# Reading a Nanobody Interface on a DUF5675 Domain-Containing Protein

The target is a DUF5675 domain-containing protein from Pseudodesulfovibrio, and the binder is a nanobody. Residues are numbered sequentially along each chain as shown.

Target sequence: MLKKVELMRVEQGDEGTFGVLRLEGRAYCVTLEPPDRDNMANMSCIPAGHYMCRLVESPRFGRTFEVMNVPGRSHILLHPGNVVGDTRGCVLLGREFGRLRGDRAVLNSGKTFAGFLEQCGDVNEFAFMVTNAYEE

Starting nanobody: QVQLQESGGGLVQPGGSLRLSCIASGRVSDIVGYGWFRQVPGKERTFVSGINFVKTKTYYVNSVKGRFTISRDRAKNTVYLQMNSLKPEDTAVYYCAAELKGEADAYWGQGTQVTVSS

This is the structural model for those sequences.
Amino acid sequence: MLKKVELMRVEQGDEGTFGVLRLEGRAYCVTLEPPDRDNMANMSCIPAGHYMCRLVESPRFGRTFEVMNVPGRSHILLHPGNVVGDTRGCVLLGREFGRLRGDRAVLNSGKTFAGFLEQCGDVNEFAFMVTNAYEE
Amino acid sequence: QVQLQESGGGLVQPGGSLRLSCIASGRVSDIVGYGWFRQVPGKERTFVSGINFVKTKTYYVNSVKGRFTISRDRAKNTVYLQMNSLKPEDTAVYYCAAELKGEADAYWGQGTQVTVSS
């Protein structure tokens, strides 16, 4: 039963925040978030820290997980998308890093996100730890 | 509540300049930052530039760095976007957004059209 998900951010820059998602300590996929803009709504990745994610129903994305209790933020989801322009703070899941039309991206996001939901099974919540590995 | 009104858009030739303004009214003392976003038909709004008063920082998407400058006049409750060396790719409706202390959602203006063409 999935209990812990970790987002290990490995690169931070003006093109985005790039990471690896680990499920119970095993590398599963890569991630993309906006650049760190000090948790400003609609323009920044969320702060590093310990969160809980809960299963929600998104009108746009269907069944997904919301990151709970982000200071000053709401509706931070894990969802499909390829480039930073596809998110205003949510965590995009993809199979691998790449480029789309000149923009740095995560690829195969739809299939990867569906696979993530399969890994979750019937779990309604999990611990979600976000770490800025580039600061170590 | 905060109300935002953009102005300064228009038609300009490539290489030209425009200065966008966004005047805020209402609960302006709670504003902790502003953002400029832009939207082309058929696509979602995308970030252009932002300013954070608490950290005293400005932010830019890579495609506008060195060409655009965000600034504010606190006395007038106005944020500006100075746009230099404009390119056809900068053509969009530009929206101002304000982030308020303690609120998750931003407040948005109605937008101003910028068109860059010869």

Every structure and every outcome in these notes is computed, and none has been measured in a laboratory.

## Trial 1: Gly35 to Met

The first incumbent is the starting nanobody. The mutation replaces Gly35, in CDR1, with methionine. Glycine has no side chain, and here it only just reaches the target's Met43. Methionine would add a long, flexible, nonpolar group beside a target surface that also presents Met40 and Ala41.

The variant ranks worse, and the incumbent stays. The model does not settle on a reliable placement for it, so there are no new contacts to read. A likely reason is bulk: a long side chain may not fit where the glycine sits.

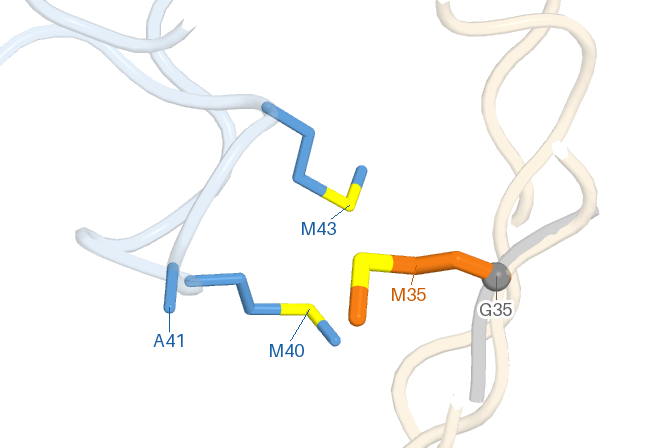
Gly35 to Met in close-up, with the old side chain in gray, the new one in orange and the target's Met40, Ala41 and Met43 in blue. In every panel, a dashed line is a polar contact in that particular model; the text follows the consensus of the predictions, so the two can differ.

## Trial 2: Tyr59 to His

Tyr59 lies in CDR2. Its ring rests against the target's Arg37, and it hydrogen-bonds to the target's Asp38. The mutation to histidine keeps an aromatic ring, but a smaller one without the tyrosine's hydroxyl.

The mutation is computed to be unfavorable, so Tyr59 remains. Again the predicted complex is too uncertain to give contacts for the new residue. Perhaps the smaller ring cannot both cover Arg37 and reach Asp38 as tyrosine does.

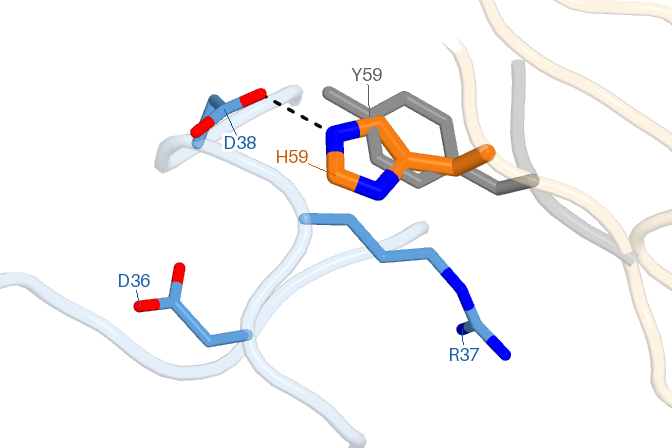
Close-up of Tyr59 to His, drawn with the target's Asp36, Arg37 and Asp38.

## Trial 3: Ala106 to Val

Ala106, in CDR3, makes only marginal contact with the target's Asn42. Valine is also nonpolar, but its branched side chain is larger than alanine's single methyl group.

Predicted affinity increases by a large margin, and the variant becomes the incumbent, carrying Val106 forward. In the model, Val106 lies against the target's Ala41 and Asn42, and its backbone hydrogen-bonds to Asn42. Elsewhere, Tyr59 now also reaches the target's Met40. The extra nonpolar surface probably fills space that alanine leaves open.

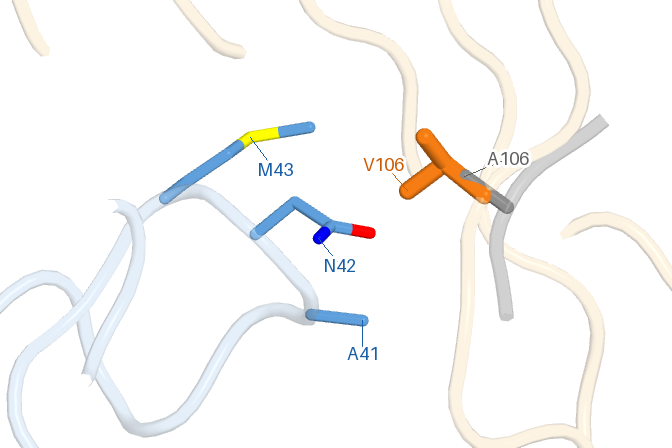
Close-up of Ala106 to Val, drawn with the target's Ala41, Asn42 and Met43.

## Trial 4: Asp105 to Thr

Next door in CDR3, Asp105 has slight contacts with the target's Ala41, Asn42 and Ser74. Threonine removes the negative charge and brings a branched side chain that carries a hydroxyl.

This one is predicted to diminish binding severely, and Asp105 is kept. No dependable pose emerges for the threonine variant. The slight contacts of the old residue do not account for so large a drop, and the cause stays open.

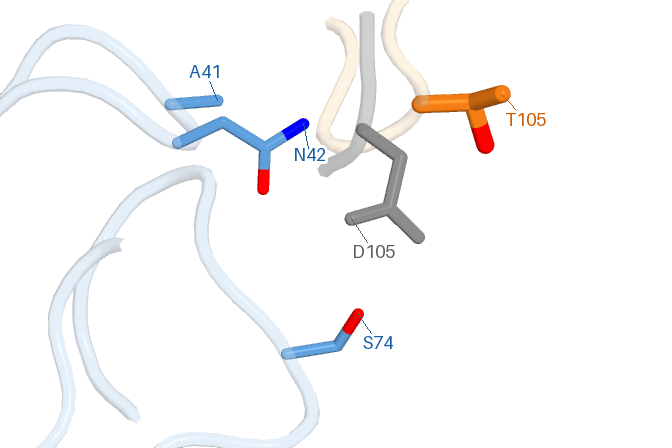
Close-up of Asp105 to Thr, drawn with the target's Ala41, Asn42 and Ser74.

## Trial 5: Gly35 to Ser

The notes return to Gly35, still at the edge of contact with the target's Met43. Serine is among the smallest possible replacements, adding just a short polar group.

The variant is expected to reduce affinity, and the glycine stays. Ser35 itself touches Met43 as lightly as glycine did. The changes are around it: Phe37 no longer packs against the target's Met43, Tyr59 loses Met40, and Val106 loses Ala41. Even a small side chain here may be enough to disturb the neighboring nonpolar contacts.

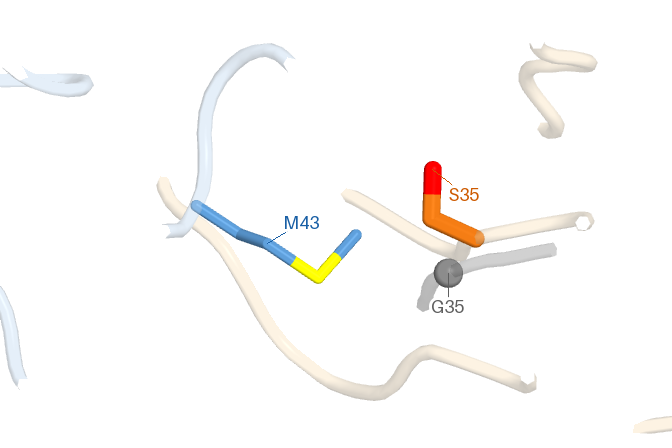
Close-up of Gly35 to Ser, drawn with the target's Met43.

## Trial 6: Tyr34 to Gln

Tyr34 is the CDR1 neighbor of Gly35, and it makes only faint contact with the target's Met40 and Met43. Glutamine swaps a large aromatic ring for a slimmer, more polar chain.

The variant ranks far worse than the incumbent, which is unchanged. Its pose is not trustworthy enough to describe new contacts. Losing a large aromatic group near two methionines is one plausible factor, though contacts this faint explain little of the result.

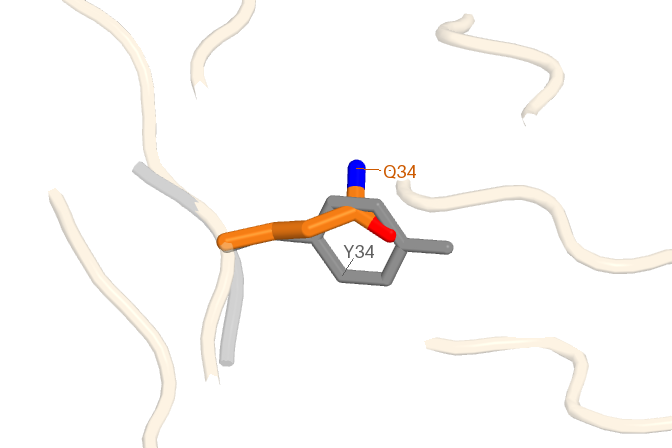
Close-up of Tyr34 to Gln, with the variant laid onto the earlier design's pose and no target residue close enough to be drawn.

## Trial 7: Thr56 to Arg and Ala104 to Gly

Two mutations arrive together. Thr56, in CDR2, has no lasting contact with the target, and arginine would make it long and positively charged. Ala104, in CDR3, packs against the target's Arg73 and Ser74, and glycine would strip away its methyl group.

Together they are predicted to boost binding, and both Arg56 and Gly104 join Val106 in the new incumbent. Arg56 still finds no lasting contact. Gly104 gives up the side-chain packing but hydrogen-bonds through its backbone to Ser74, including to that residue's own backbone. Val106, meanwhile, loses its backbone hydrogen bond to Asn42. Glycine may let the CDR3 backbone come closer to the target, but because the two mutations are never separated, neither can be given the credit.

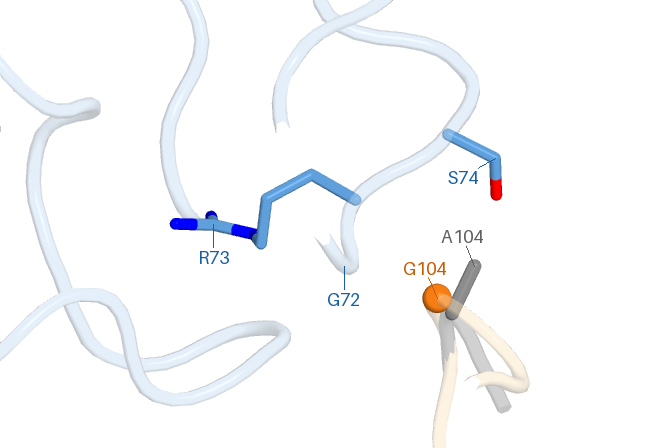
Close-up of Ala104 to Gly, drawn with the target's Gly72, Arg73 and Ser74.

## Trial 8: Gly35 to Asp

Gly35 is examined once more, with its contact to the target's Met43 still minimal. Aspartate is modest in size but brings a full negative charge.

The mutation is computed to be strongly unfavorable, and Gly35 holds its place. The model offers no firm pose for the variant. A charged group beside nonpolar methionines is a poor match, which may add to the difficulty this position has already shown with methionine and serine.

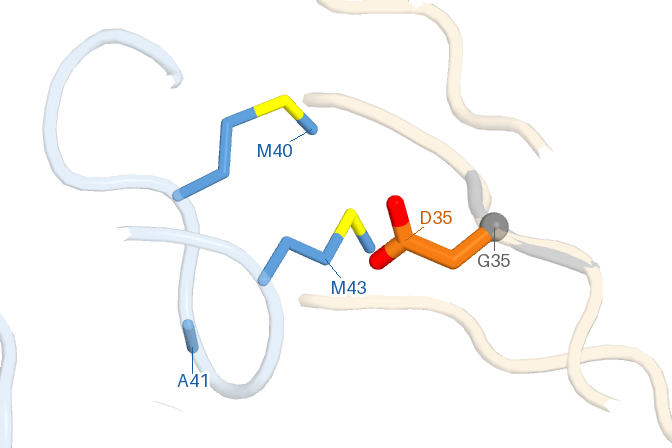
Close-up of Gly35 to Asp, with the variant laid onto the earlier design's pose and the target's Met40, Ala41 and Met43 drawn.

## Trial 9: Glu99 to Asp

Glu99, in CDR3, packs against the target's Ala41, and its side chain hydrogen-bonds to the backbone of that same residue. Aspartate keeps the negative charge on a side chain one carbon shorter.

Predicted affinity increases, and Asp99 is carried forward in a new incumbent. It keeps both of the old residue's contacts with Ala41. Around it, Asp105 gains a hydrogen bond to the target's His75, and the backbone of Val106 regains its bond to Asn42. There are losses too: Phe37 no longer packs on Asn42, Thr46 leaves the target's Gly85, and Gly104 keeps only its backbone-to-backbone bond with Ser74. The shorter acid may simply let CDR3 settle better while preserving the same link.

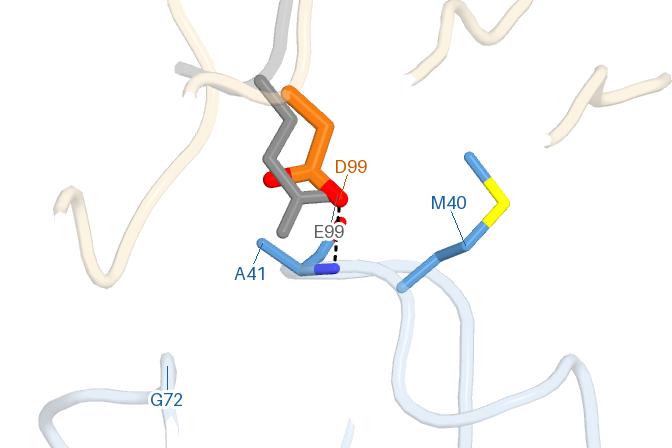
Close-up of Glu99 to Asp, drawn with the target's Met40, Ala41 and Gly72.

## Trial 10: Asp99 to Met

The same position is tested again, now starting from Asp99 with its packing and hydrogen bond to the target's Ala41. Methionine trades the charge for a longer, nonpolar side chain, in a region where the target shows two methionines of its own.

The variant ranks far worse, so Asp99 remains. Met99 does pack against the target's Met40, Ala41 and Met43, but the hydrogen bond to Ala41's backbone is gone. Phe37 shifts from Met43 to Asn42, Tyr59 loses Met40, and Gly104 loses its backbone bond with Ser74. More nonpolar contact apparently does not pay for the lost polar link.

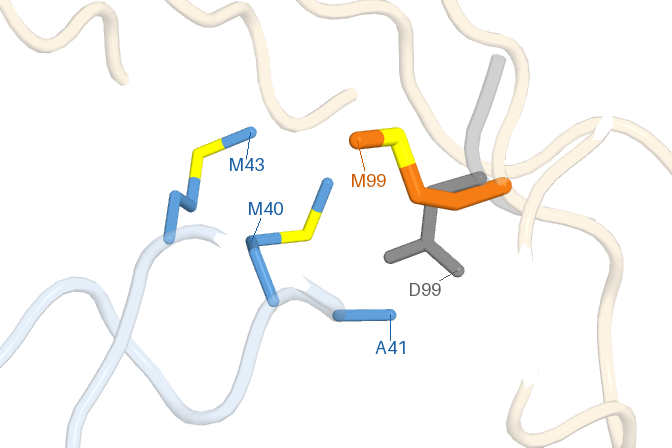
Close-up of Asp99 to Met, drawn with the target's Met40, Ala41 and Met43.

## Trial 11: Lys55 to Glu

Lys55, in CDR2, packs against the target's Asp38. The mutation to glutamate keeps a fairly long side chain but reverses its charge from positive to negative.

The change is expected to reduce affinity greatly, and the lysine stays. The glutamate variant has no pose that can be relied upon. Charge offers a simple explanation: glutamate and Asp38 are both negative and should repel each other.

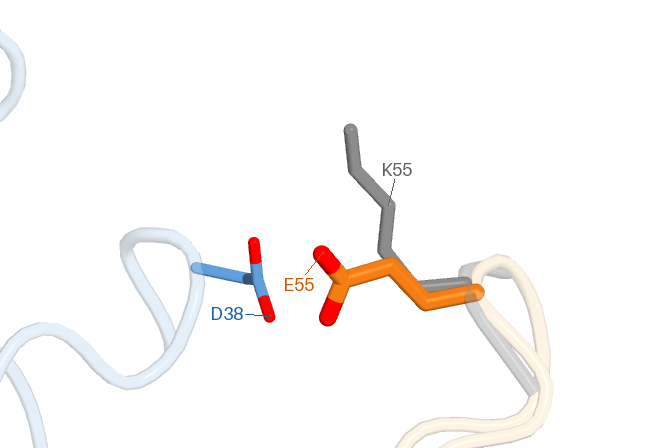
Close-up of Lys55 to Glu, with the variant laid onto the earlier design's pose and the target's Asp38 drawn.

## Trial 12: Asn52 to Glu

Asn52, also in CDR2, packs against the target's Met40. Glutamate is longer than asparagine and replaces a neutral polar group with a negative one.

Predicted affinity decreases sharply, leaving the incumbent as it was. The modelled complex is once more too unsure to yield contacts. The added charge is probably unwelcome here, with nonpolar Met40 on one side and the negative Asp38 nearby.

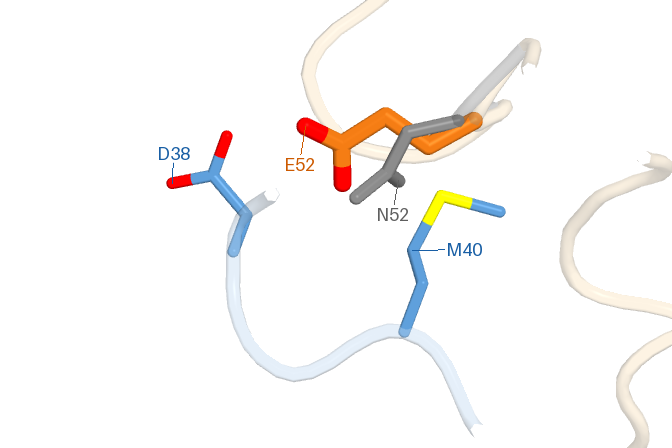
Close-up of Asn52 to Glu, with the variant laid onto the earlier design's pose and the target's Asp38 and Met40 drawn.

## Trial 13: Tyr59 to Lys

In the current incumbent, Tyr59 packs against the target's Arg37, Asp38 and Met40 and hydrogen-bonds to Asp38. Lysine is long and positively charged, so it could in principle pair with Asp38, but it has no ring.

The variant is predicted to diminish binding by a wide margin, and Tyr59 is retained. No confident arrangement is found for Lys59. The lost aromatic surface, along with a positive charge placed near Arg37, probably outweighs any attraction to Asp38.

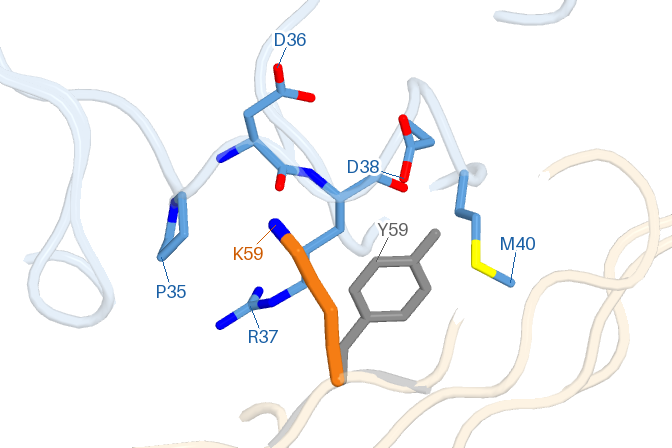
Close-up of Tyr59 to Lys, with the variant laid onto the earlier design's pose and the target's Pro35, Asp36, Arg37, Asp38 and Met40 drawn.

## Trial 14: Asp105 to Gln

Asp105 now hydrogen-bonds to the target's Asn42 and His75. Glutamine is longer and uncharged, yet it can still form hydrogen bonds.

The predicted affinity is essentially unchanged, and the incumbent keeps its aspartate. Gln105 holds the bond to Asn42 and exchanges His75 for Ser74, bonding to both the side chain and the backbone of that serine. In return, Tyr59 no longer packs on Asp38, and Gly104 loses its backbone bond with Ser74. The gains and losses seem to balance.

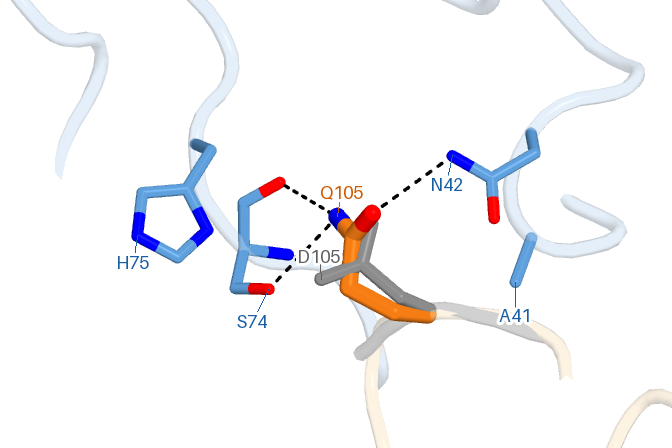
Close-up of Asp105 to Gln, drawn with the target's Ala41, Asn42, Ser74 and His75.

## Trial 15: Ile51 to Leu

Ile51, in CDR2, lies at the margin of the interface, just within reach of the target's Met40. Leucine has the same atoms in a different branching pattern.

The two designs rank about level, and Ile51 stays. Leu51 touches Met40 just as lightly. Thr46 packs on the target's Gly85, while Lys43 comes near the target's Arg101, a pairing of like charges. So similar a side chain, in so peripheral a spot, would be expected to change little.

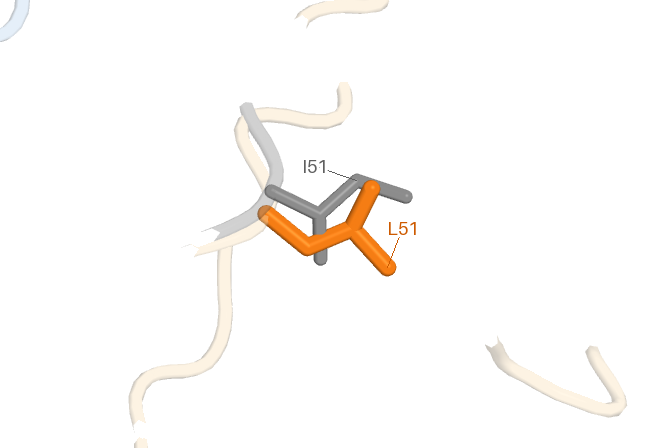
Close-up of Ile51 to Leu, with no target residue close enough to be drawn.

## Trial 16: Gly33 to Met

Gly33, in CDR1, makes the slightest of contacts with the target's Met40. Methionine would put a long nonpolar side chain where there is none.

The mutation is computed to be highly unfavorable, and Gly33 is kept. The model cannot place the variant with confidence. As with methionine at Gly35, the added bulk probably does not fit.

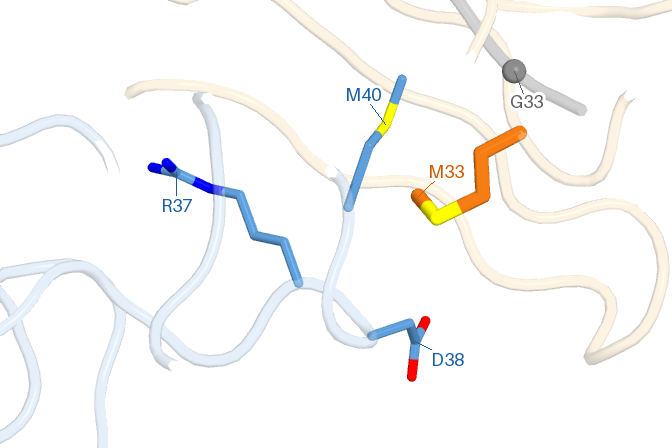
Close-up of Gly33 to Met, drawn with the target's Arg37, Asp38 and Met40.

## The final design

The last incumbent is the best design overall. It differs from the starting nanobody by Thr56 to Arg, Glu99 to Asp, Ala104 to Gly and Ala106 to Val, and it ranks far better than the start.

Final nanobody: QVQLQESGGGLVQPGGSLRLSCIASGRVSDIVGYGWFRQVPGKERTFVSGINFVKRKTYYVNSVKGRFTISRDRAKNTVYLQMNSLKPEDTAVYYCAADLKGEGDVYWGQGTQVTVSS

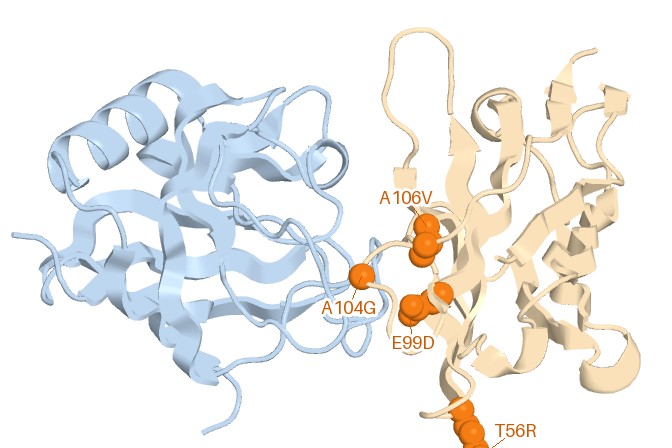
The whole final complex, with the target in pale blue, the binder in pale orange and the side chains that differ from the start as orange spheres.

## What this target wants from a binder

The predictions favor a CDR3 that follows the target's loop from Met40 to Asn42 closely. At position 106, valine is strongly preferred to alanine. Position 99 favors a short acid that hydrogen-bonds to Ala41's backbone; glutamate is serviceable, while methionine is not, despite its wider packing. Position 105 accepts aspartate or glutamine, both able to hydrogen-bond to Asn42, but not threonine. Glycine at 104 may help through its backbone bonds to Ser74, though it was tested only alongside Arg56.

In CDR2, the predictions favor tyrosine at 59, where neither histidine nor lysine substitutes for it. They also favor keeping negative charge away from Asp38 and Met40: glutamate fails at both 55 and 52. Lys57, which forms a salt bridge with Asp38, fits the same pattern but was never varied. Position 51 tolerates either isoleucine or leucine.

In CDR1, the advice is to leave Gly33 and Gly35 bare. Methionine fails at both, and serine and aspartate also fail at 35. Tyr34 is best kept as well, although its contacts do not show why.

The framework contributes Phe37 and Phe47 against Met43, Glu44 paired with Arg60, and Lys65 paired with Asp14. These contacts look sensible in the model, but no trial tests them, so their importance remains an assumption.